Reading a nanobody interface on a DUF2188 protein

The target is a DUF2188 domain-containing protein from Aeromicrobium, and the sequence used here may be just one domain of it. The binding site spans several strands and their neighbouring loops.

Target sequence: MHDAVPAPSDEVETYPRHGLWHNRLIASDGGFLGTHTTRDEAVAAGRDEARWRRVPHVVREVDGSTQRRILDDA

Starting nanobody: DVQLVESGGGLVQAGGSLGLSCAASGTISKNNNMGWYRQAPGKQREMVATSVNGDRTIYADSAKGRFTISRDNAKNTVYLQMNSLKPEDTAVYYCNYLSFSGYVPPKDYWGQGTQVTVSS

Backbone model:
């Protein structure tokens, strides 16, 4: 069972690369979280990962812009 | 750095089969995707099949039912078995390796490409 508290700079990033969409955990022990064919699938999965881990969710768009979402911890 | 060595391309008649392989060597990351892309003349490079971290596979619609990607994690090698080949499968096929790590941005590597030509 994991009890680790995330560092303030940790986050989940959803990003496109070569026609696929990926999620990663940006953290000292982070890395790969998944690969999906569509943005919507990747964003949904990334949101769930970020919520579970209690870290922000950042979505990088195809044009390089970013969208940031803070998890609702109610 | 990661180096990729592709093999298996060639000329085959429509309806035939070919197997491609791609071995990764060098600094192999714990988490990575390996996969196959192709580029036909005058077209954009497109994903064909991806082995997601050795656990899952993703196929382009054009490959489903005809192509099978597999991976030998111990050898860091990915294979693409192509059956029921059609002239429209003619392209240069590229191996891709995408590494993941914590704070370091994702980094990908490409093979030199191997020509697959399907004659009618």
């Amino acid at each position: 069972m994991h009890d680790a508290v995330p560092a303030p700079s940790d986050e989940v990033e959803t990003y496109p690369r070569h026609g696929l969409w990926h999620n990663r955990l940006i953290a000292s022990d982070g890395g790969f979280l998944g690969t999906h064919t569509t943005r919507d699938e990747a964003v949904a999965a990334g949101r769930d990962e970020a919520r579970w881990r209690r870290v922000p969710h950042v979505v990088r768009e195809v044009d390089g812009s970013t969208q940031r979402r803070i998890l609702d911890d109610a | 750095d990661v180096q990729l060595v592709e093999s298996g391309g060639g000329l085959v008649q429509a309806g035939g089969s070919l197997g491609l392989s791609c071995a990764a060597s060098g600094t192999i990351s714990k988490n990575n995707n390996m996969g196959w892309y192709r580029q036909a003349p005058g077209k954009q490079r497109e994903m064909v099949a991806t082995s997601v971290n050795g656990d899952r596979t993703i196929y382009a619609d054009s490959a489903k039912g005809r192509f099978t990607i597999s991976r030998d994690n111990a050898k860091n090698t990915v294979y693409l078995q192509m059956n029921s080949l059609k002239p429209e499968d003619t392209a240069v096929y590229y191996c891709n390796y995408l590494s993941f790590s914590g704070y370091v941005p994702p980094k990908d590597y490409w093979g030199q490409g191997t020509q697959v030509t399907v004659s009618s």

Numbering runs sequentially along each chain, without an antibody scheme. Nothing here is measured: all structures and binding outcomes are computed predictions.

At the start, the nanobody's CDR1 and CDR2 loops meet the target's Phe32 and Thr35, and its framework rests on the target's His18 and Leu20. CDR3 reaches across the target's Arg17, Arg24 and Ile26 to Ser28. Each candidate is made from, and compared with, the working design, meaning the best so far.

The binder's Phe100 packs on the target's Gly31 and Phe32, while its Gly102 grazes the stretch around the target's Ile26. What is your call on F100Y with G102V: keep, cut or indifferent?

Prediction: Cut; modelled binding worsens, and no reliable pose emerges. Both substitutions add bulk to CDR3, and valine restricts a backbone that glycine leaves flexible. Crowding is plausible, but either change could be responsible.

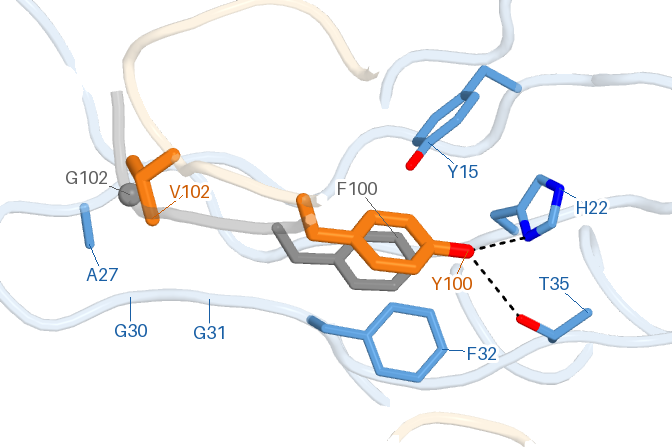
F100Y and G102V near the target's Gly30, Gly31 and Phe32, with old side chains gray, new ones orange and target residues blue. Here and below, any dashes link polar atoms that lie close in one sampled model; only those that persist from model to model count as bonds in the text.

In CDR1, Asn31 lies against the target's Phe32, and in CDR3, Pro106 lies against the target's Tyr15 and Arg24. Do N31L and P106S favour or disfavour complex formation?

Prediction: Disfavoured, with the binder's placement uncertain. Serine lacks the ring with which proline stiffens a loop and covers an aromatic neighbour. That may matter, although the leucine could also be at fault.

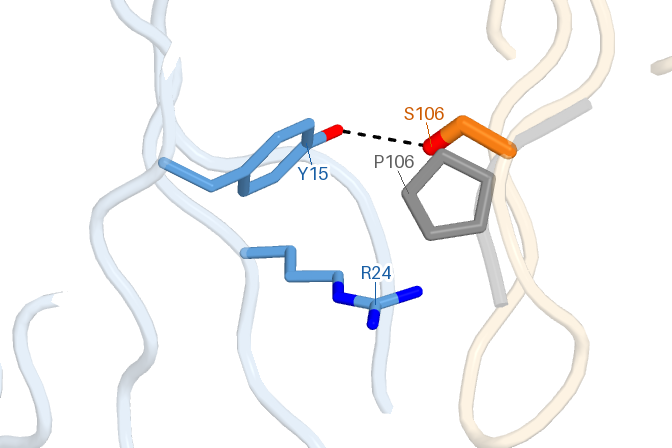
P106S beside the target's Tyr15 and Arg24.

CDR2's Asn53 has no lasting target contact, whereas CDR3's Asp108 forms a salt bridge with the target's Arg17 and a hydrogen bond with its His18. Would a candidate carrying N53S and D108Y outcompete the working design?

Prediction: No, plausibly it would lose, and its pose is unresolved. Tyrosine cannot supply the negative charge that complements arginine, making D108Y the likelier cause, though it is not tested alone.

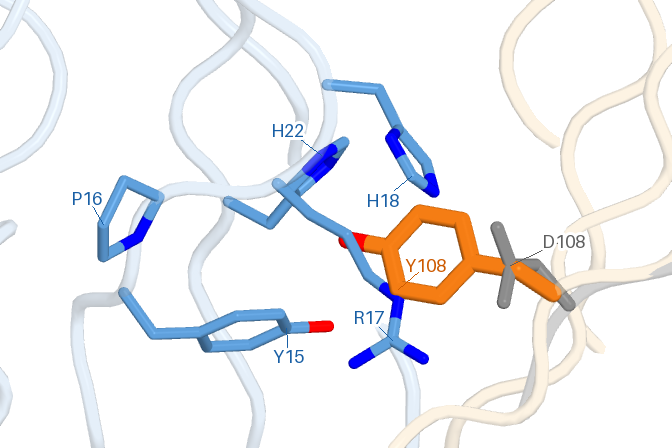
D108Y, overlaid on the earlier design's pose, near the target's Arg17 and His18.

Two CDR3 residues change together. Leu98 packs on the target's Arg17 and His22, and Tyr103 covers the target's Ile26, Ala27 and Ser28 while hydrogen-bonding to its Asp10. After L98G and Y103D, how well should this binder bind?

Prediction: Probably less well than before; no convincing complex appears. Both substitutions remove packing surface, and aspartate may bring a like charge near the target's Asp10. Their separate effects are unknown.

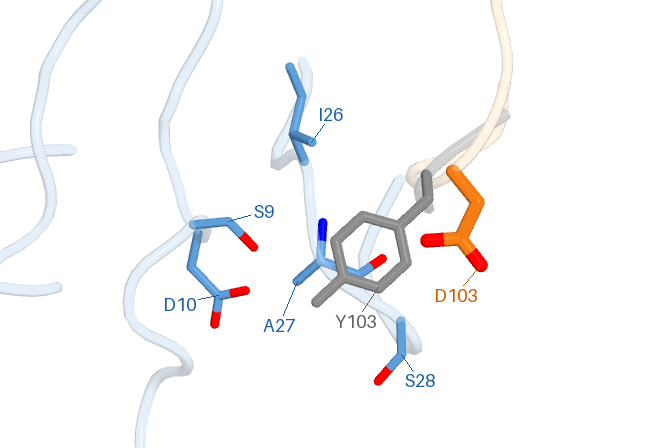
Y103D near the target's Asp10, Ile26, Ala27 and Ser28.

CDR1's Asn33 hydrogen-bonds to the target's Thr35, and the binder's Tyr103 lies over the target's Ile26 to Ser28. Keep, cut or indifferent on N33S with Y103G?

Prediction: Cut; expected binding worsens, with no dependable pose. Glycine removes the whole aromatic side chain, which seems the larger loss, but the shorter side chain at 33 may contribute.

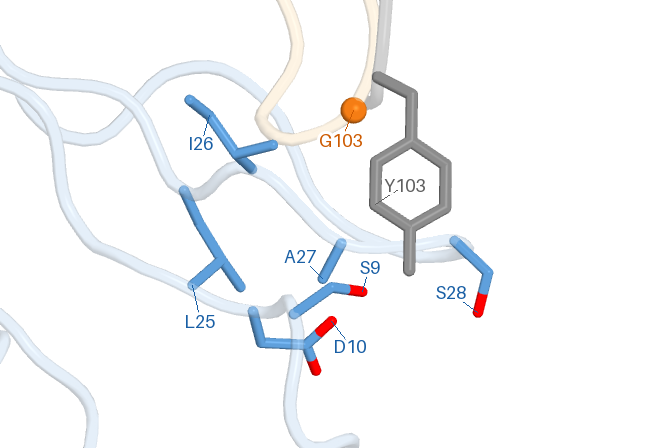
Y103G, overlaid on the earlier design's pose, near the target's Asp10 and Ile26 to Ser28.

The binder's Asp108 pairs with the target's Arg17 and His18. Is complex formation favoured or disfavoured by D108H alone?

Prediction: Disfavoured, and the model cannot place the binder with confidence. Histidine can hydrogen-bond but is neutral or positive, so it cannot replace the salt bridge. This single substitution suggests that the negative charge matters.

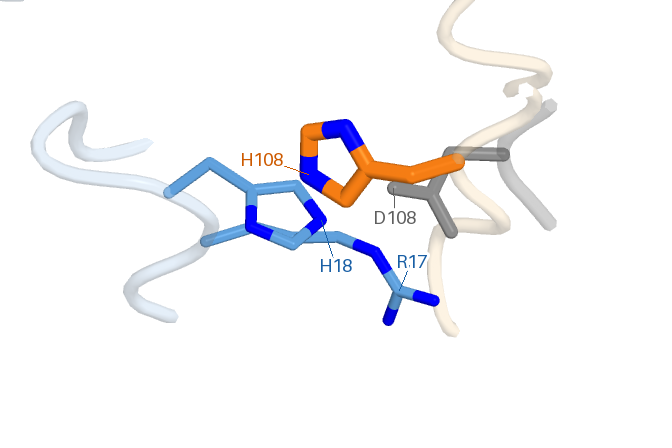
D108H, overlaid on the earlier design's pose, beside the target's Arg17 and His18.

Ile58, in CDR2, packs against the target's Thr35. Would the I58S candidate outcompete the working design?

Prediction: No, it would plausibly lose, and no clear binding arrangement emerges. Small, polar serine probably cannot cover the threonine's methyl group as isoleucine does.

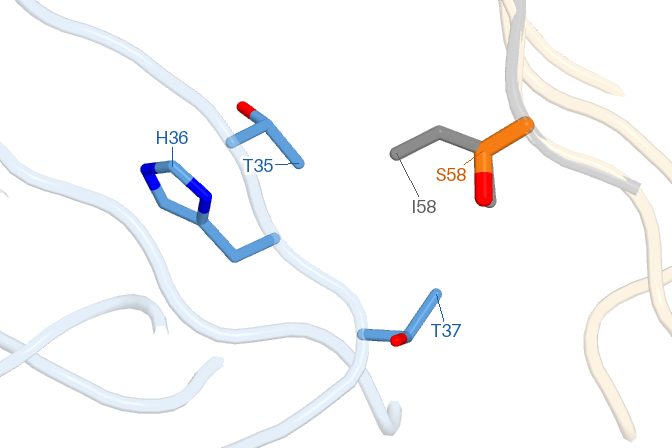
I58S, overlaid on the earlier design's pose, near the target's Thr35, His36 and Thr37.

The binder's Asn33 offers a compact amide for hydrogen bonding to the target's Thr35. How well is the binder expected to bind after N33R?

Prediction: Probably less well than before, with its pose in doubt. A long, positive side chain may be hard to accommodate against a target surface that already carries arginines and histidines.

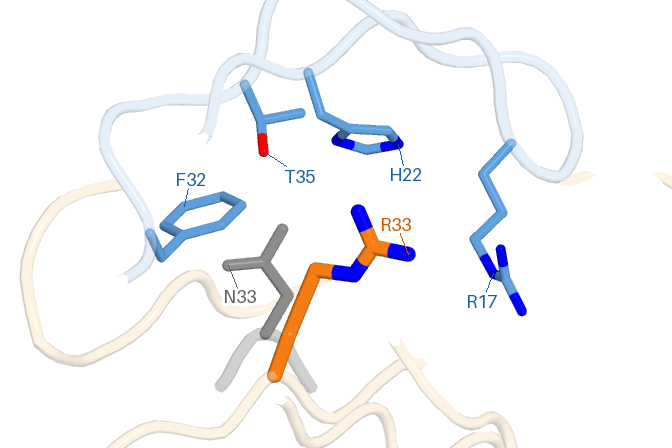
N33R among the target's Arg17, His22, Phe32 and Thr35.

CDR1's Asn33 and CDR2's Val52 both touch the target's Thr35, by hydrogen bonding and packing respectively. What is your call on N33A with V52I?

Prediction: Cut; computed binding worsens, and the complex is poorly defined. One side chain shrinks as the other grows, which may spoil the fit around that threonine. Neither can be singled out.

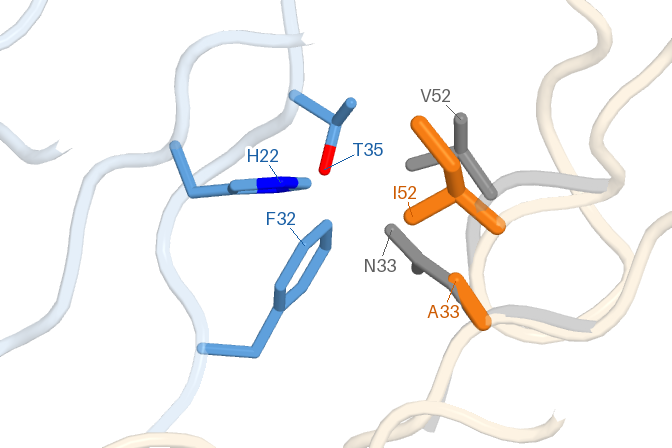
V52I and N33A, overlaid on the earlier design's pose, near the target's His22, Phe32 and Thr35.

The binder's Val52 rests on the target's Thr35, and CDR3's Ser101 only brushes the target's Gly30. Do V52L and S101N favour or disfavour the complex?

Prediction: Disfavoured, with no trustworthy pose. Both candidates that enlarge Val52 lose, hinting at limited room, but each carries a second substitution.

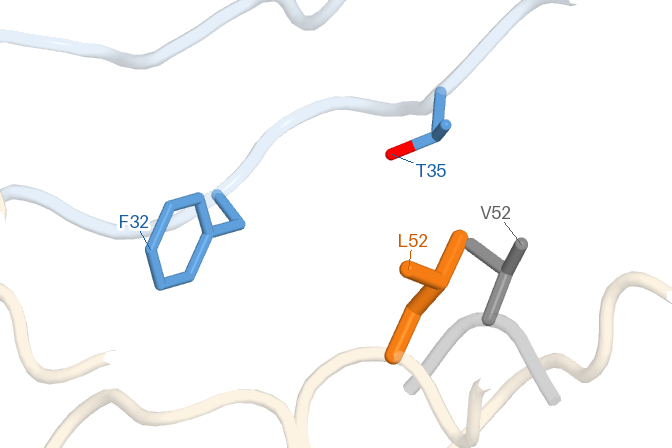
V52L near the target's Phe32 and Thr35.

The binder's Phe100 sets its ring against the target's Gly31 and Phe32. Would the F100V candidate outcompete the working design?

Prediction: Yes, plausibly by a wide margin, and it becomes the working design. Val100 retains both contacts and also packs on the target's Arg24. The binder's Gly102 gains a backbone-to-backbone hydrogen bond with the target's Gly30, its Tyr103 bonds to the backbone of the target's Ser28, and its Ile58 reaches the target's His36. The smaller, branched side chain likely lets CDR3 settle closer, so that neighbouring residues engage too.

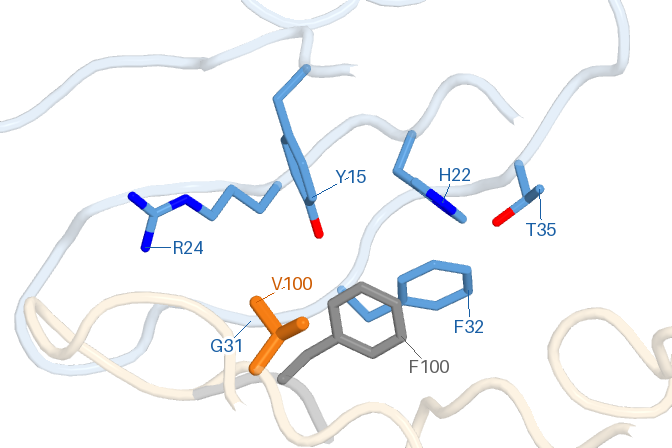
F100V near the target's Arg24, Gly31 and Phe32.

The binder's Asn33 now packs on the target's Phe32 as well as bonding to its Thr35, while CDR3's Pro105 scarcely meets the target's Arg24. After N33T and P105E, how well should it bind?

Prediction: Probably better than before, so both substitutions join Val100 in the working design. The binder's Thr33 keeps the packing but gives up the hydrogen bond, which is therefore dispensable here. Its Glu105 forms salt bridges with the target's Arg24 and Arg60. This charge pairing is an attractive explanation, though the two substitutions are not separated.

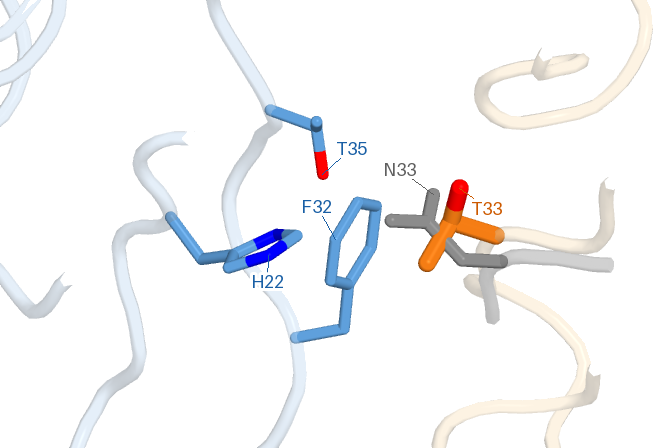
N33T near the target's His22, Phe32 and Thr35.

The binder's Ser101 lightly touches the target's Gly30 and Gly31, and its Gly102 bonds backbone to backbone with that Gly30. Keep, cut or indifferent on S101N with G102V?

Prediction: Cut; modelled binding worsens sharply, leaving no reliable pose. Valine may be unable to adopt the backbone shape that glycine allows at this close approach. Each substitution has now appeared in another losing pair, so the blame remains shared.

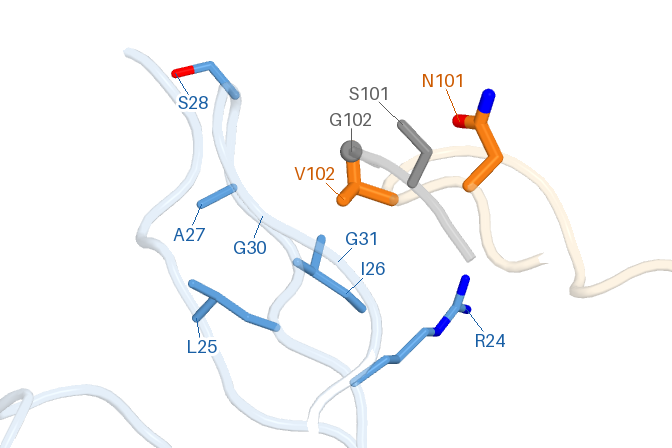
G102V and S101N beside the target's Arg24 to Ser28, Gly30 and Gly31.

Asn96, at the base of CDR3, makes no steady contact. The binder's Tyr103 covers the target's Ile26 to Ser28 and hydrogen-bonds to its Asp10 and Ser28 backbone. Is the complex favoured or disfavoured by N96K with Y103A?

Prediction: Strongly disfavoured, with the binder's position unresolved. Alanine cannot cover the surface that tyrosine does, and every candidate lacking that ring loses. All carry another substitution, however, and here the lysine may account for much of the loss.

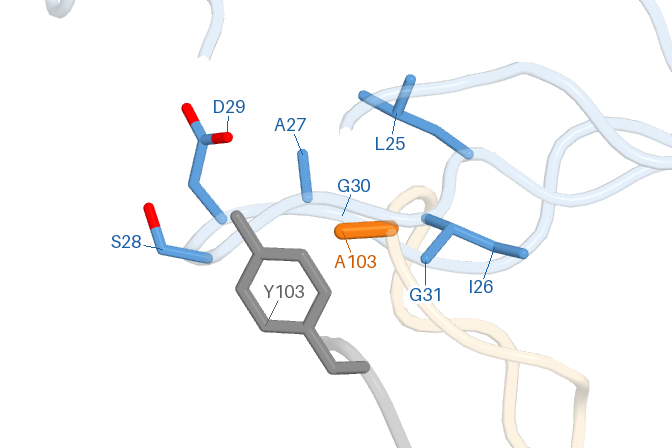
Y103A, overlaid on the earlier design's pose, near the target's Ile26, Ala27 and Ser28.

The binder's Thr33 packs on the target's Phe32, and its Glu105 bridges the target's Arg24 and Arg60. Would a candidate with T33R and E105D outcompete the working design?

Prediction: No, plausibly it would lose heavily. The binder's Arg33 touches the target's His22 and Phe32, but its Val52 and Asn53 lose their packing on the target's Thr35 and Phe32 respectively. Asp105 pairs with the target's Arg24 only. The binder's Tyr37 regains a hydrogen bond to the target's His18 backbone, present at the start, without rescuing the candidate. Arginine may displace CDR2, and aspartate may be too short to reach the target's Arg60.

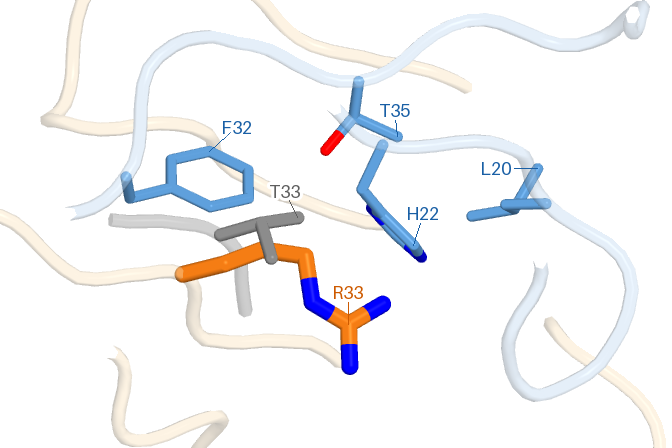
T33R near the target's Leu20, His22, Phe32 and Thr35.

The binder's Asn96 has no persistent partner on the target. After N96K alone, how well is the binder expected to bind?

Prediction: Probably far less well than before. Lys96 finds no steady partner either. The binder's Leu98 loses its packing on the target's Arg17, while its Glu105 gains a salt bridge to that arginine and its Tyr37 bonds to the target's His18 backbone. The effect seems indirect, and these shifts do not explain its size.

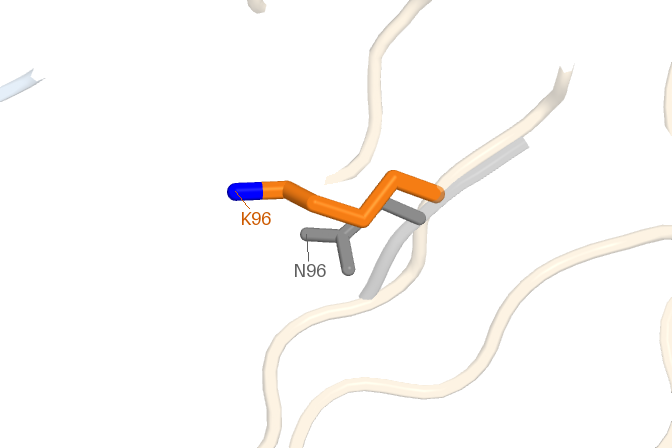
N96K, with no target residue close enough to be drawn.

The binder's Thr33 lies against the target's Phe32, and its Asn96 lacks any steady contact. What is your call on T33P with N96K?

Prediction: Keep; modelled binding improves, and both substitutions enter the working design. Pro33 packs on the target's Phe32, and Lys96 just grazes its His18. The binder's Tyr37 bonds to that histidine's backbone, while its Ile58 loses contact with the target's His36. Since N96K alone does much worse, proline makes the difference when lysine is present, perhaps by stiffening CDR1. The contacts hardly explain this reversal, and T33P alone is untested.

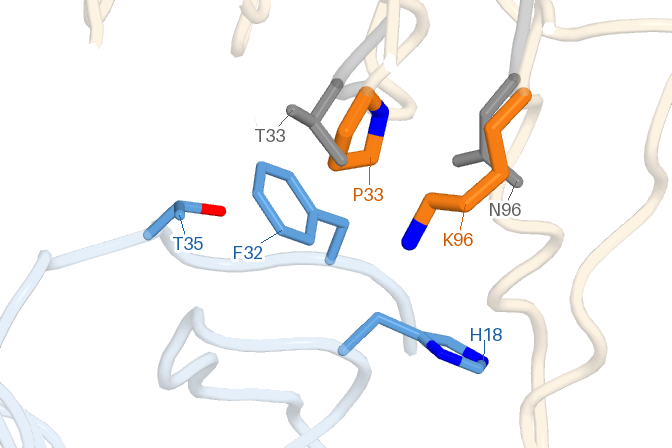
T33P and N96K with the target's His18, Phe32 and Thr35.

This candidate is the best overall, carrying N33P, N96K, F100V and P105E relative to the start. Its predicted binding is far better than the starting nanobody's, and its interface is modelled with confidence.

Final sequence: DVQLVESGGGLVQAGGSLGLSCAASGTISKNNPMGWYRQAPGKQREMVATSVNGDRTIYADSAKGRFTISRDNAKNTVYLQMNSLKPEDTAVYYCKYLSVSGYVEPKDYWGQGTQVTVSS

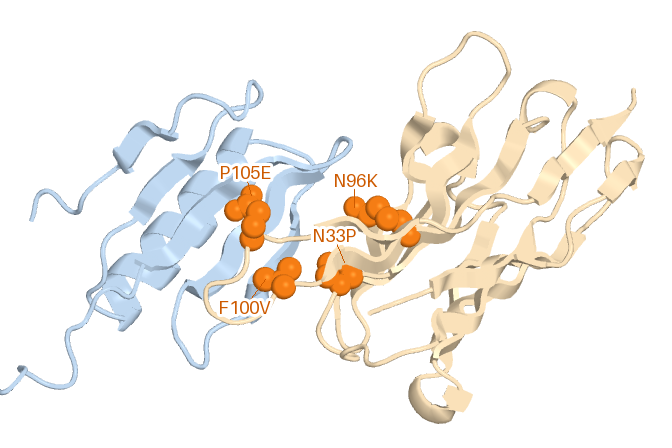
The whole final complex, with the target pale blue, the binder pale orange and side chains that differ from the start as orange spheres.

For this target, the predictions favour a close-fitting CDR3 with well-placed negative charges. The binder's Asp108 complements the target's Arg17 and His18, and its Glu105 reaches the target's Arg24 and Arg60. Position 100 prefers compact valine to phenylalanine, the clearest single gain. The favoured loop also keeps Gly102 against the target's Gly30, Tyr103 over its Ile26 to Ser28, Leu98 on its Arg17 and His22, and Pro106 on its Tyr15 and Arg24, although the evidence for these comes from paired substitutions.

Around the target's Phe32 and Thr35, the predictions favour modest, largely nonpolar side chains: the binder's Pro33, Val52 and Ile58. Framework residues Tyr37, Met47, Thr50 and Trp110 cover the target's His18 and Leu20, but are never varied. The predictions argue against losing the acid at binder position 108, placing serine at 58 or arginine at 33, and adding lysine at 96 without proline at 33. More tentatively, they discourage extra bulk at 52, 101 or 102, a shorter acid at 105, and removal of the aromatic ring at 103.